# Design review: an antibody Fv against a carrier domain

The target is a carrier domain-containing protein from Pseudonocardiaceae; the sequence may be one domain of it.

Target sequence: MAAPTRDEVFAVLKEQVLAVAPDLDPVAVVPGASMAELGVDSLDRVDVVVAAVEALGVDAPLHGLGRAANLGELTELLRAGVAP

The binder is an antibody Fv, and this starting design is the first template: VH: DVQLQESGPSLVKPSQTLSLTCSVTGDVRLVFLLSWIRKFPGNRLEYMGYVNYEDETKYNPSLKSRISITRDTSKNQYYLDLNSVTTEDTATYYCANGALEYWGQGTLVTVSA VL: DIVLTQSPATLSVTPGNSVSLSCRASQSVGTKLHWYQQKSHESPRLLIKAASTLQSGIPSRFSGSGSGTDFTLSINSVETEDFGMYFCQQRGGFPLTFGGGTKLEIK

Backbone model:
């Protein structure tokens, strides 16, 4: 099966962000935004990452997930962890 | 895999500070947020709080200013301090990652005169 | 705090039979409800995440359902290794809270 594109991975990540913060305007959930700036607390950020890892089939461990500056960087980290 | 293990005294006297250490081995990157949970006699579980990768903390209001959670990244260790303990703080104390998927084995702390 | 009420407190079952365990929340937690098993002298083990997602390595005889305030953990054809304590845990509000538990024991 083909590896997911950046846009496909971001779409999964965005879905998980909106799942923990359903009151967020979907327009605000863009690659340049961080979960902290969107008001997602530390525990909900963990939930987003775990759900995205599971949905994408990412093999743990993932380097630097907690240090991603924004959702775009997190998307690239998740994408790099998807097994072929 | 990651392993977490609690350590510290098993007996603490009332009014003292209960101090515990959680040591993390294996893939320490899976523990970028560390939680403390305790289980009282009678099987009641209480979430105590966390410290994250950026040293941000959040504590259960039931513990008010009695609780402090800190970490030492050079040792991959996390610490729980609970001040002014009473016999009602007797419990098994666990550390766990932020997803509460990886737990330590637990350590029983008895508070008794 | 969000109170989780588990029932029954104790459930006696003959191996091979099926059971359902209830968890009710004092306010909606959406699907942010998780189920744990804890056997004697062991740490809690995550079974079901987000109300219904079966965790890797957990037998398919376990399943979860519900949303909002009413949640169920089901075990089809209980095996002897399944006896122990079961806890629900919510992440819909802080502090995180756990239910009082259901003890599953051999009849």
């Amino acid at each position: 099966m083909a590896a997911p594109t950046r846009d496909e991975v971001f779409a999964v990540l965005k879905e998980q962000v909106l799942a923990v913060a359903p009151d967020l305007d979907p327009v605000a959930v863009v690659p340049g935004a961080s979960m902290a700036e969107l008001g997602v607390d530390s525990l909900d950020r963990v939930d987003v990452v775990v759900a995205a890892v599971e949905a994408l089939g990412v093999d743990a461990p993932l380097h630097g997930l907690g240090r991603a500056a924004n959702l775009g960087e997190l998307t690239e980290l998740l994408r790099a962890g998807v097994a072929p | 895999d990651v392993q977490l293990q609690e350590s510290g005294p098993s007996l603490v006297k009332p009014s003292q500070t209960l101090s515990l250490t959680c040591s993390v081995t294996g893939d320490v990157r899976l523990v970028f947020l560390l939680s403390w949970i305790r289980k009282f006699p009678g099987n009641r579980l209480e979430y105590m709080g966390y410290v994250n990768y950026e040293d941000e903390t959040k504590y259960n209001p039931s513990l008010k200013s009695r609780i402090s959670i800190t970490r030492d990244t050079s040792k991959n260790q996390y610490y729980l301090d609970l001040n002014s303990v009473t016999t009602e703080d007797t419990a098994t104390y666990y550390c766990a990652n932020g997803a509460l998927e990886y737990w330590g084995q637990g350590t029983l702390v008895t508070v008794s005169a | 705090d969000i109170v989780l009420t588990q029932s029954p407190a104790t459930l006696s079952v003959t191996p091979g039979n099926s059971v359902s365990l209830s968890c009710r929340a004092s306010q909606s937690v959406g699907t942010k409800l998780h189920w744990y098993q804890q056997k004697s002298h062991e740490s809690p083990r995550l079974l079901i995440k987000a109300a219904s997602t079966l965790q890797s390595g957990i037998p398919s005889r376990f399943s979860g359902s519900g949303s909002g305030t009413d949640f169920t953990l089901s075990i089809n054809s209980v095996e002897t290794e399944d006896f122990g304590m079961y806890f629900c845990q919510q992440r819909g509000g802080f502090p995180l809270t756990f239910g009082g538990g259901t003890k599953l024991e051999i009849k």

The structures and binding changes described here are a computational model's predictions, not laboratory observations. Residues are numbered sequentially along each chain as shown.

## 1. Light-chain K49D

This candidate carried the light-chain substitution K49D, in the framework, and it underperformed the template in silico. In the template, light-chain Lys49 lay against target Val50 and formed a salt bridge with target Glu54, both on a helix. The model gave no reliable placement for Asp49, so its new contacts cannot be described. The likely reason is charge: aspartate is negative, as is Glu54, so the substitution removed an attraction and may have added a repulsion. The template stayed as it was.

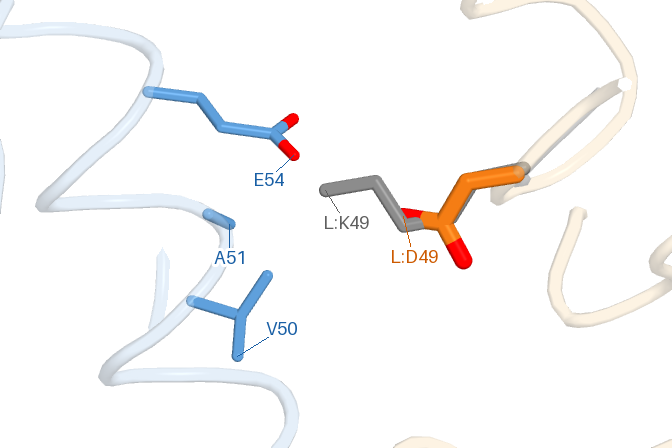
Light-chain K49D, with the old side chain in gray, the new one in orange and target Val50, Ala51 and Glu54 in blue, the variant laid onto the earlier design's pose. Throughout, dashed lines are the polar contacts of just the one model drawn; a bond that most other predictions lack is treated as absent in the text.

## 2. Heavy-chain L33Y

Here the heavy-chain substitution was L33Y, in the first CDR. In silico, the candidate underperformed the template. Leu33 had sat against target Ser42, Leu43 and Val46, a mostly nonpolar patch that suits a greasy side chain. Tyr33 could not be placed with confidence, so what it would touch is unknown. Tyrosine is bulkier than leucine and carries a polar hydroxyl, and either feature may have fitted poorly here. Leu33 was retained.

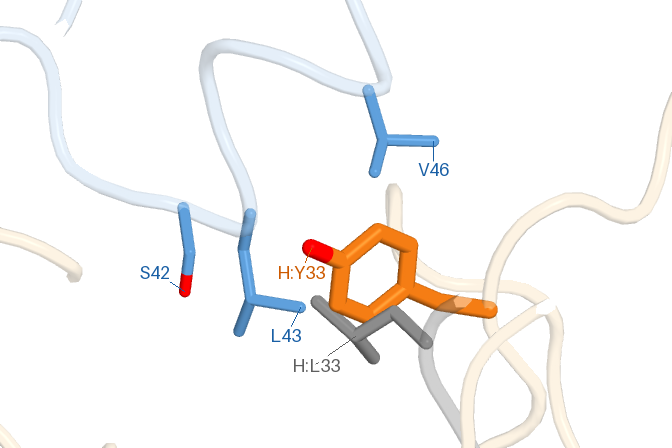
Heavy-chain L33Y beside target Ser42, Leu43 and Val46.

## 3. Heavy-chain N52Y

With the heavy-chain substitution N52Y, in the second CDR, the candidate performed on par with the template in silico. The contacts nevertheless changed. Asn52 had hydrogen-bonded to target Ser42, whereas Tyr52 gave up that bond and lay against target Val46 and Gly66 instead. A plausible reading is that the larger aromatic surface made up for the lost polar contact, leaving little net difference. The substitution was not carried forward, and Asn52 remained in the template.

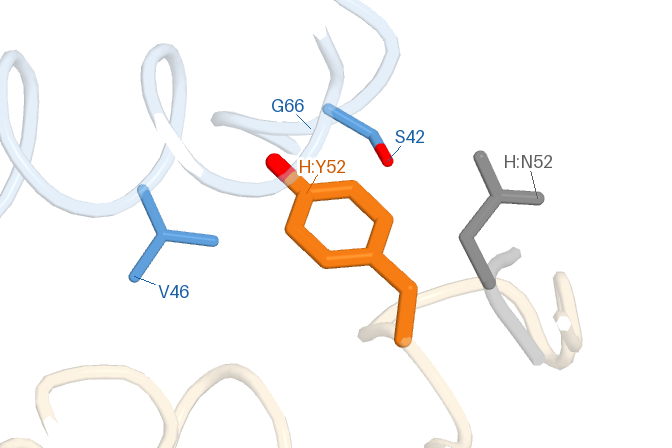
Heavy-chain N52Y beside target Ser42, Val46 and Gly66.

## 4. Light-chain L96I

The light-chain substitution L96I, in the third CDR, gave a candidate that matched the template in silico. Both Leu96 and Ile96 rested on target Leu43. The two side chains are equal in size and similarly nonpolar, differing only in where they branch, which probably explains why the prediction hardly moved. Leu96 stayed in the template.

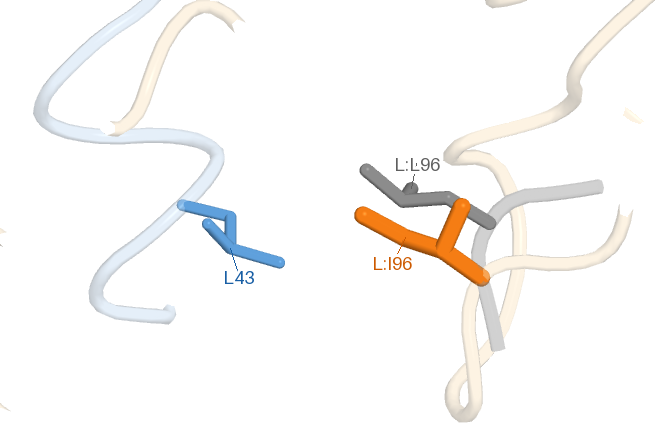
Light-chain L96I beside target Leu43.

## 5. Light-chain F94L

Next to be tested was the light-chain substitution F94L, also in the third CDR, and the candidate underperformed the template in silico. Phe94 had covered target Leu43 with its aromatic ring. The model did not settle on a dependable position for Leu94, so whether any of that contact survived cannot be said. Leucine is still nonpolar but smaller and not aromatic, so lost surface is a reasonable explanation. Phe94 was kept.

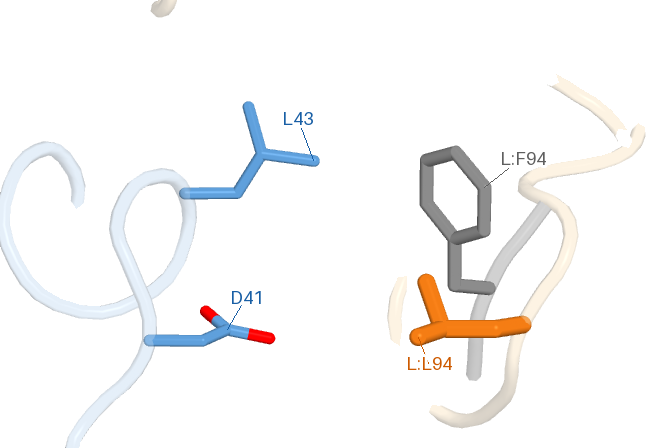
Light-chain F94L beside target Asp41 and Leu43, with the variant laid onto the earlier design's pose.

## 6. Heavy-chain R29G

The heavy-chain substitution R29G, in the first CDR, produced a candidate that outperformed the template in silico. The contacts alone do not explain this. Arg29 had lain against target His63, in a loop, and hydrogen-bonded to it; Gly29 has no side chain and made only a glancing contact with target Leu62. One possible inference is that the long, charged arginine cost more to bury than its contacts returned. R29G was carried forward, so the template now had Gly29.

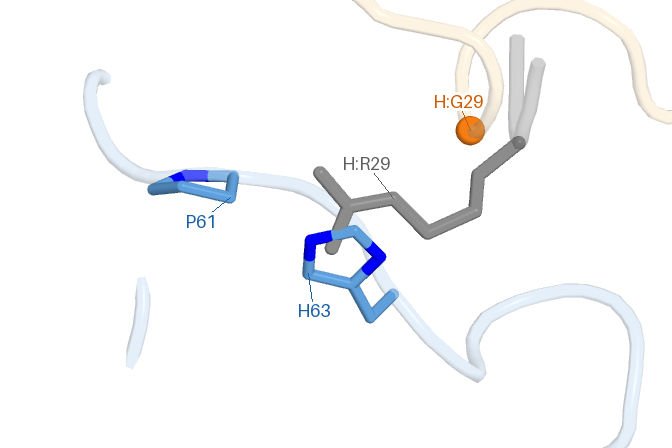
Heavy-chain R29G beside target Pro61 and His63.

## 7. Heavy-chain A99P

On that new template, the heavy-chain substitution A99P, in the third CDR, gave a candidate that again outperformed in silico. Ala99 had only grazed target Val46 and Val50. Pro99 settled more firmly against Val46, and nearby heavy-chain Phe32 gained a contact with Val50. Proline is larger than alanine and still nonpolar, so it probably covered this valine-rich part of the helix better. Pro99 joined Gly29 in the template.

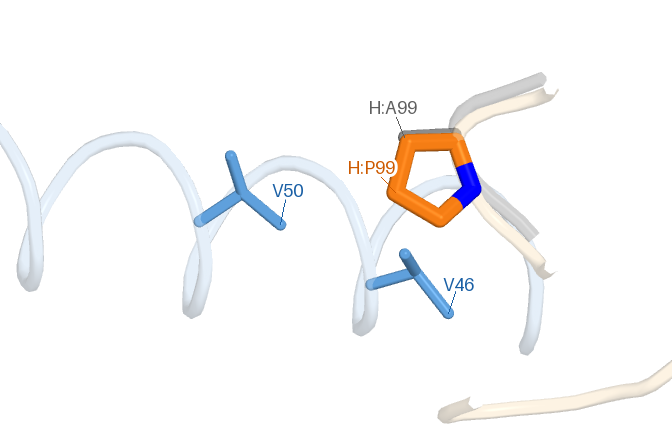
Heavy-chain A99P beside target Val46 and Val50.

## 8. Light-chain F94V

This candidate returned to light-chain position 94 with the substitution F94V, and it underperformed the template in silico by a wide margin. Phe94 had rested on target Leu43, while Val94 held no lasting contact with the target. Other losses came with it: light-chain Arg91 no longer hydrogen-bonded to the backbone of Leu43, and heavy-chain Tyr53 left target Arg67. Heavy-chain Phe32 moved from Val50 to Leu65 and Gly66. Valine is probably too small to fill the space of a phenylalanine, in keeping with the weaker prediction for leucine here. Phe94 was retained.

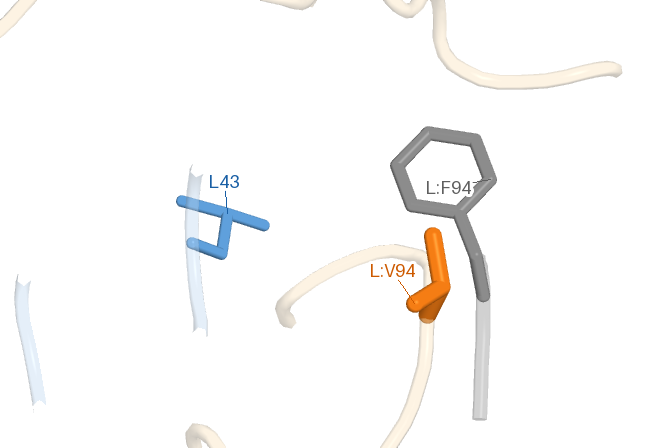
Light-chain F94V beside target Leu43.

## 9. Heavy-chain K58R

In the second heavy-chain CDR, the substitution K58R yielded a candidate level with the template in silico. Lys58 had formed a salt bridge with target Asp41, and Arg58 formed one with the same residue. Since both side chains are long and positively charged, the exchange probably kept the attraction that mattered. Lys58 stayed in the template.

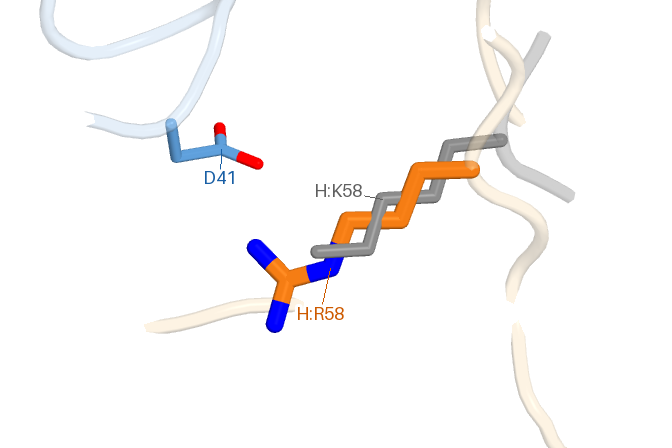
Heavy-chain K58R beside target Asp41.

## 10. Heavy-chain Y50W

The heavy-chain substitution Y50W, in the second CDR, left the candidate far behind the template in silico. Tyr50 had touched target Ser42 and Leu43; Trp50 kept Leu43 but lost Ser42. Heavy-chain Glu56 also lost its salt bridge with target Arg45, and a new contact between heavy-chain Phe32 and target Leu62 did not compensate. Tryptophan is larger than tyrosine and lacks its hydroxyl, so it was probably a poor fit beside polar Ser42. Tyr50 was kept.

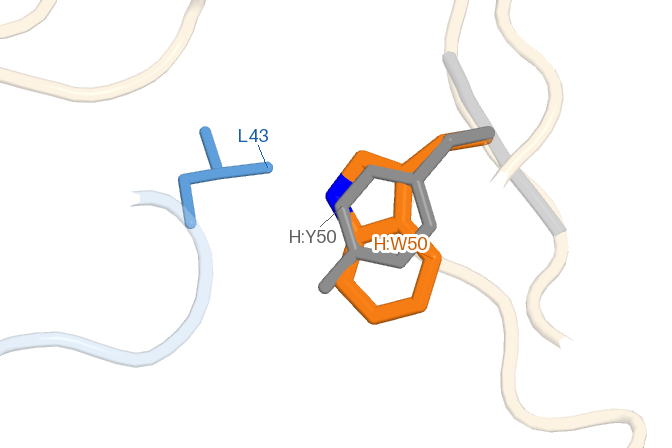
Heavy-chain Y50W beside target Leu43, with the old binder laid onto the new pose.

## 11. Heavy-chain L30R

A charged residue entered the first heavy-chain CDR through the substitution L30R, and the candidate outperformed the template in silico. Leu30 had rested on target Leu62. Arg30 instead lay against target Val53, and its side chain hydrogen-bonded to the backbone of target Val58 and Asp59, in a loop.

The binder's pose also shifted. Heavy-chain Phe32 gave up Val46 and gained Val53, Leu62 and Leu65, while heavy-chain Leu33 and Tyr50 both lost contact with Ser42. The gain probably owes something to arginine's ability to hydrogen-bond to exposed backbone, which leucine's side chain cannot do, but the shift makes the share hard to judge. Arg30 was added to the template, alongside Gly29 and Pro99.

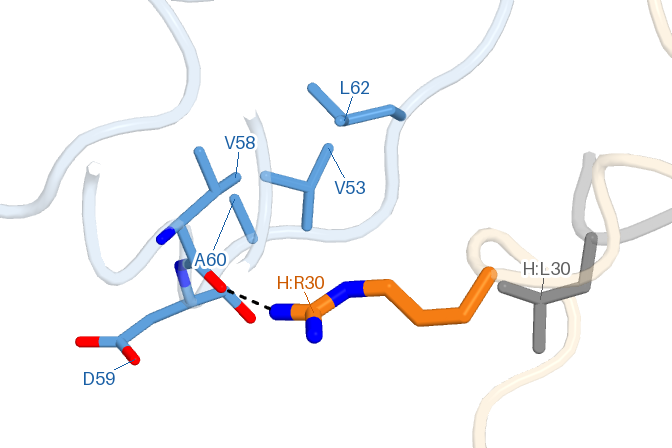
Heavy-chain L30R beside target Val53, Val58, Asp59, Ala60 and Leu62.

## 12. Light-chain L96V

Light-chain position 96 was revisited with the substitution L96V, and this candidate underperformed the template in silico. The contacts offer little explanation: Leu96 had touched target Leu43 only lightly, Val96 did the same, and heavy-chain Tyr50 even regained Ser42. Size is one possible factor, since valine is smaller than leucine, whereas the equally large isoleucine had matched leucine on an earlier template. Leu96 remained.

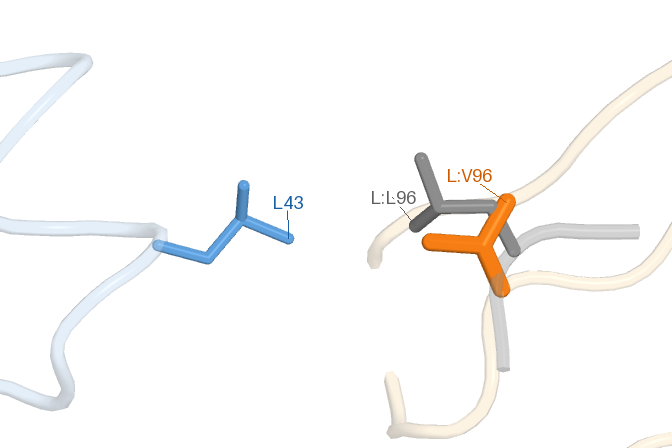
Light-chain L96V beside target Leu43.

## 13. Heavy-chain G29T and G98D

Two heavy-chain substitutions were made together, G29T in the first CDR and G98D in the third, and the candidate outperformed the template in silico. Gly29 had only brushed target Leu62. Thr29 lay against Pro61, Leu62 and His63, and its side chain hydrogen-bonded to the backbone of Leu62. Heavy-chain Arg30 added a hydrogen bond to the backbone of Ala60.

Gly98 had held no lasting contact. Asp98 reached target Val46 but sat close to target Asp47, which carries the same negative charge and would be expected to repel it. The new contacts at Thr29 look the more favorable, yet the substitutions were never separated, so neither can be credited alone. Both entered the template.

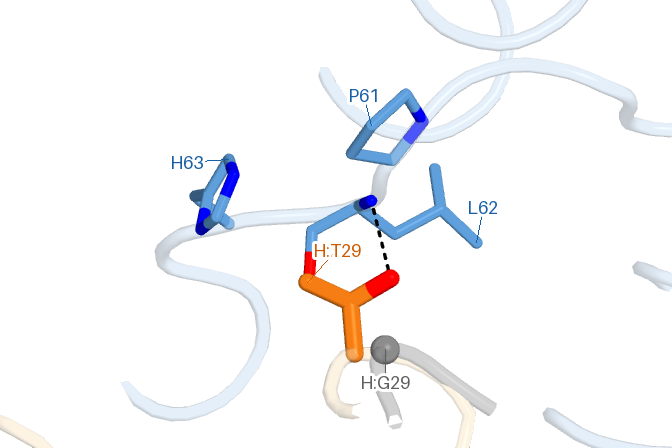
Heavy-chain G29T beside target Pro61, Leu62 and His63.

## 14. Heavy-chain T29R and R30L

This candidate combined T29R and R30L, neighboring heavy-chain substitutions in the first CDR, and underperformed the template in silico. Thr29 had touched Pro61, Leu62 and His63 and bonded to the backbone of Leu62; Arg29 kept only a hydrogen bond to the backbone of Asp59. Arg30 had reached the backbone of Val58, Asp59 and Ala60, whereas Leu30 made no stable contact. The loss of hydrogen bonds to the target loop probably mattered, though the pair does not show which position cost more. Thr29 and Arg30 stayed.

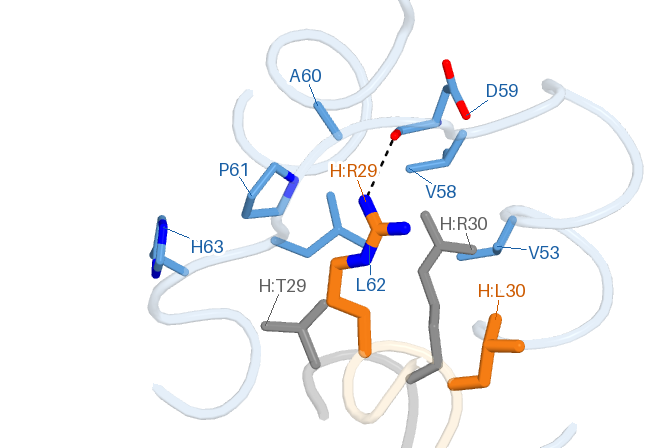
Heavy-chain T29R and R30L beside target Val53, Val58, Asp59, Ala60, Pro61, Leu62 and His63.

## 15. Heavy-chain K58R

The heavy-chain substitution K58R was tried again, now on the updated template, and once more the candidate was about equal to it in silico. This time Lys58 had no stable contact to begin with, while Arg58 formed a salt bridge with target Asp41. That the added bridge brought no predicted gain suggests that this attraction is worth little, perhaps because both partners are exposed to water. Lys58 was kept.

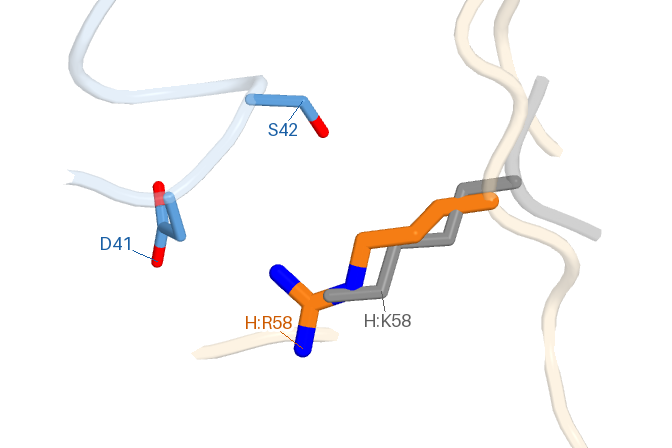
Heavy-chain K58R beside target Asp41 and Ser42.

## 16. Heavy-chain Y50R and E56V

Two substitutions in the second heavy-chain CDR, Y50R and E56V, were made together, and the candidate underperformed the template in silico by a wide margin. Tyr50 had hydrogen-bonded to target Ser42 and rested on Leu43, while Glu56 had touched Ser42 and formed a salt bridge with target Arg45. Neither new side chain could be placed with confidence. Valine cannot form a salt bridge, and arginine brings positive charge to a region that already holds Arg45, so unfavorable charge is a fair inference. The split between the two remains unknown. The template was left unchanged.

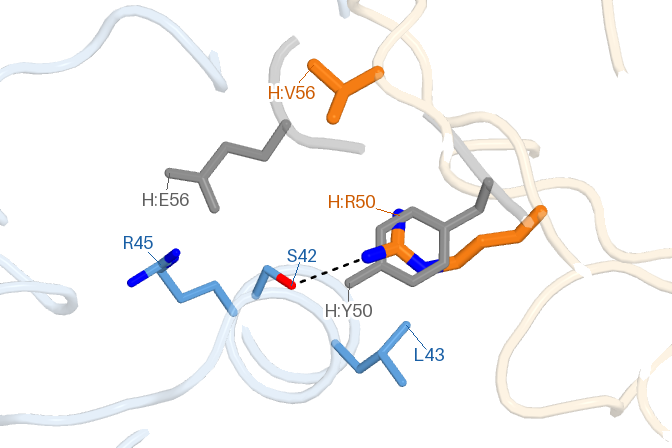
Heavy-chain Y50R and E56V beside target Ser42, Leu43 and Arg45.

## The best design

The best design was the template formed at candidate 13. It differed from the starting design by R29T, L30R, G98D and A99P, all in the heavy chain, and outperformed it in silico by a wide margin.

Final design: VH: DVQLQESGPSLVKPSQTLSLTCSVTGDVTRVFLLSWIRKFPGNRLEYMGYVNYEDETKYNPSLKSRISITRDTSKNQYYLDLNSVTTEDTATYYCANDPLEYWGQGTLVTVSA VL: DIVLTQSPATLSVTPGNSVSLSCRASQSVGTKLHWYQQKSHESPRLLIKAASTLQSGIPSRFSGSGSGTDFTLSINSVETEDFGMYFCQQRGGFPLTFGGGTKLEIK

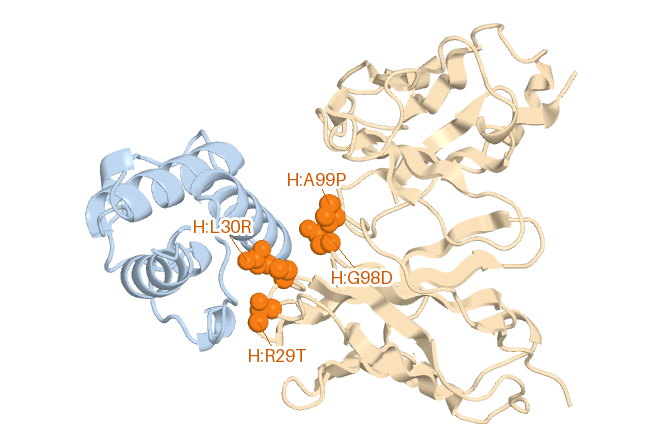
The whole final complex, with the target in pale blue, the binder in pale orange and the side chains that differ from the start as orange spheres.

## What this target wants from a binder

The predictions favored a nonpolar center with polar and charged contacts around it. In the final model, heavy-chain Phe32 lay among target Val49, Val50, Val53, Leu62 and Leu65, and Leu33 met Val46. Phe32 was never varied, but tyrosine at 33 fared worse, which favors keeping leucine. Proline was favored over alanine at heavy-chain 99.

Along the target loop from Val58 to His63, side chains that hydrogen-bond to backbone were favored. Arginine beat leucine at heavy-chain 30 when tested alone. At 29, glycine beat arginine, and threonine was part of a further gain shared with G98D. Asp98 itself remains in doubt because of its closeness to Asp47.

Tyrosine was the favored residue at heavy-chain 50, where tryptophan did far worse, as did arginine when paired with E56V. Glu56 is best kept opposite Arg45, though its own value was not isolated. Position 52 tolerated asparagine or tyrosine, and 58 lysine or arginine.

On the light chain, positive charge suited the acidic helix: Lys49 faced Glu54, and aspartate there did worse. Lys32 and Arg91, never varied, paired with Asp44 and Asp47. Phenylalanine was favored at 94 over leucine and especially valine, even though the final model showed no notable contact for it. Leucine or isoleucine suited 96 better than valine.

The predictions therefore advise against negative charge facing the acidic helix, smaller side chains at light-chain 94 and 96, and replacement of heavy-chain Tyr50.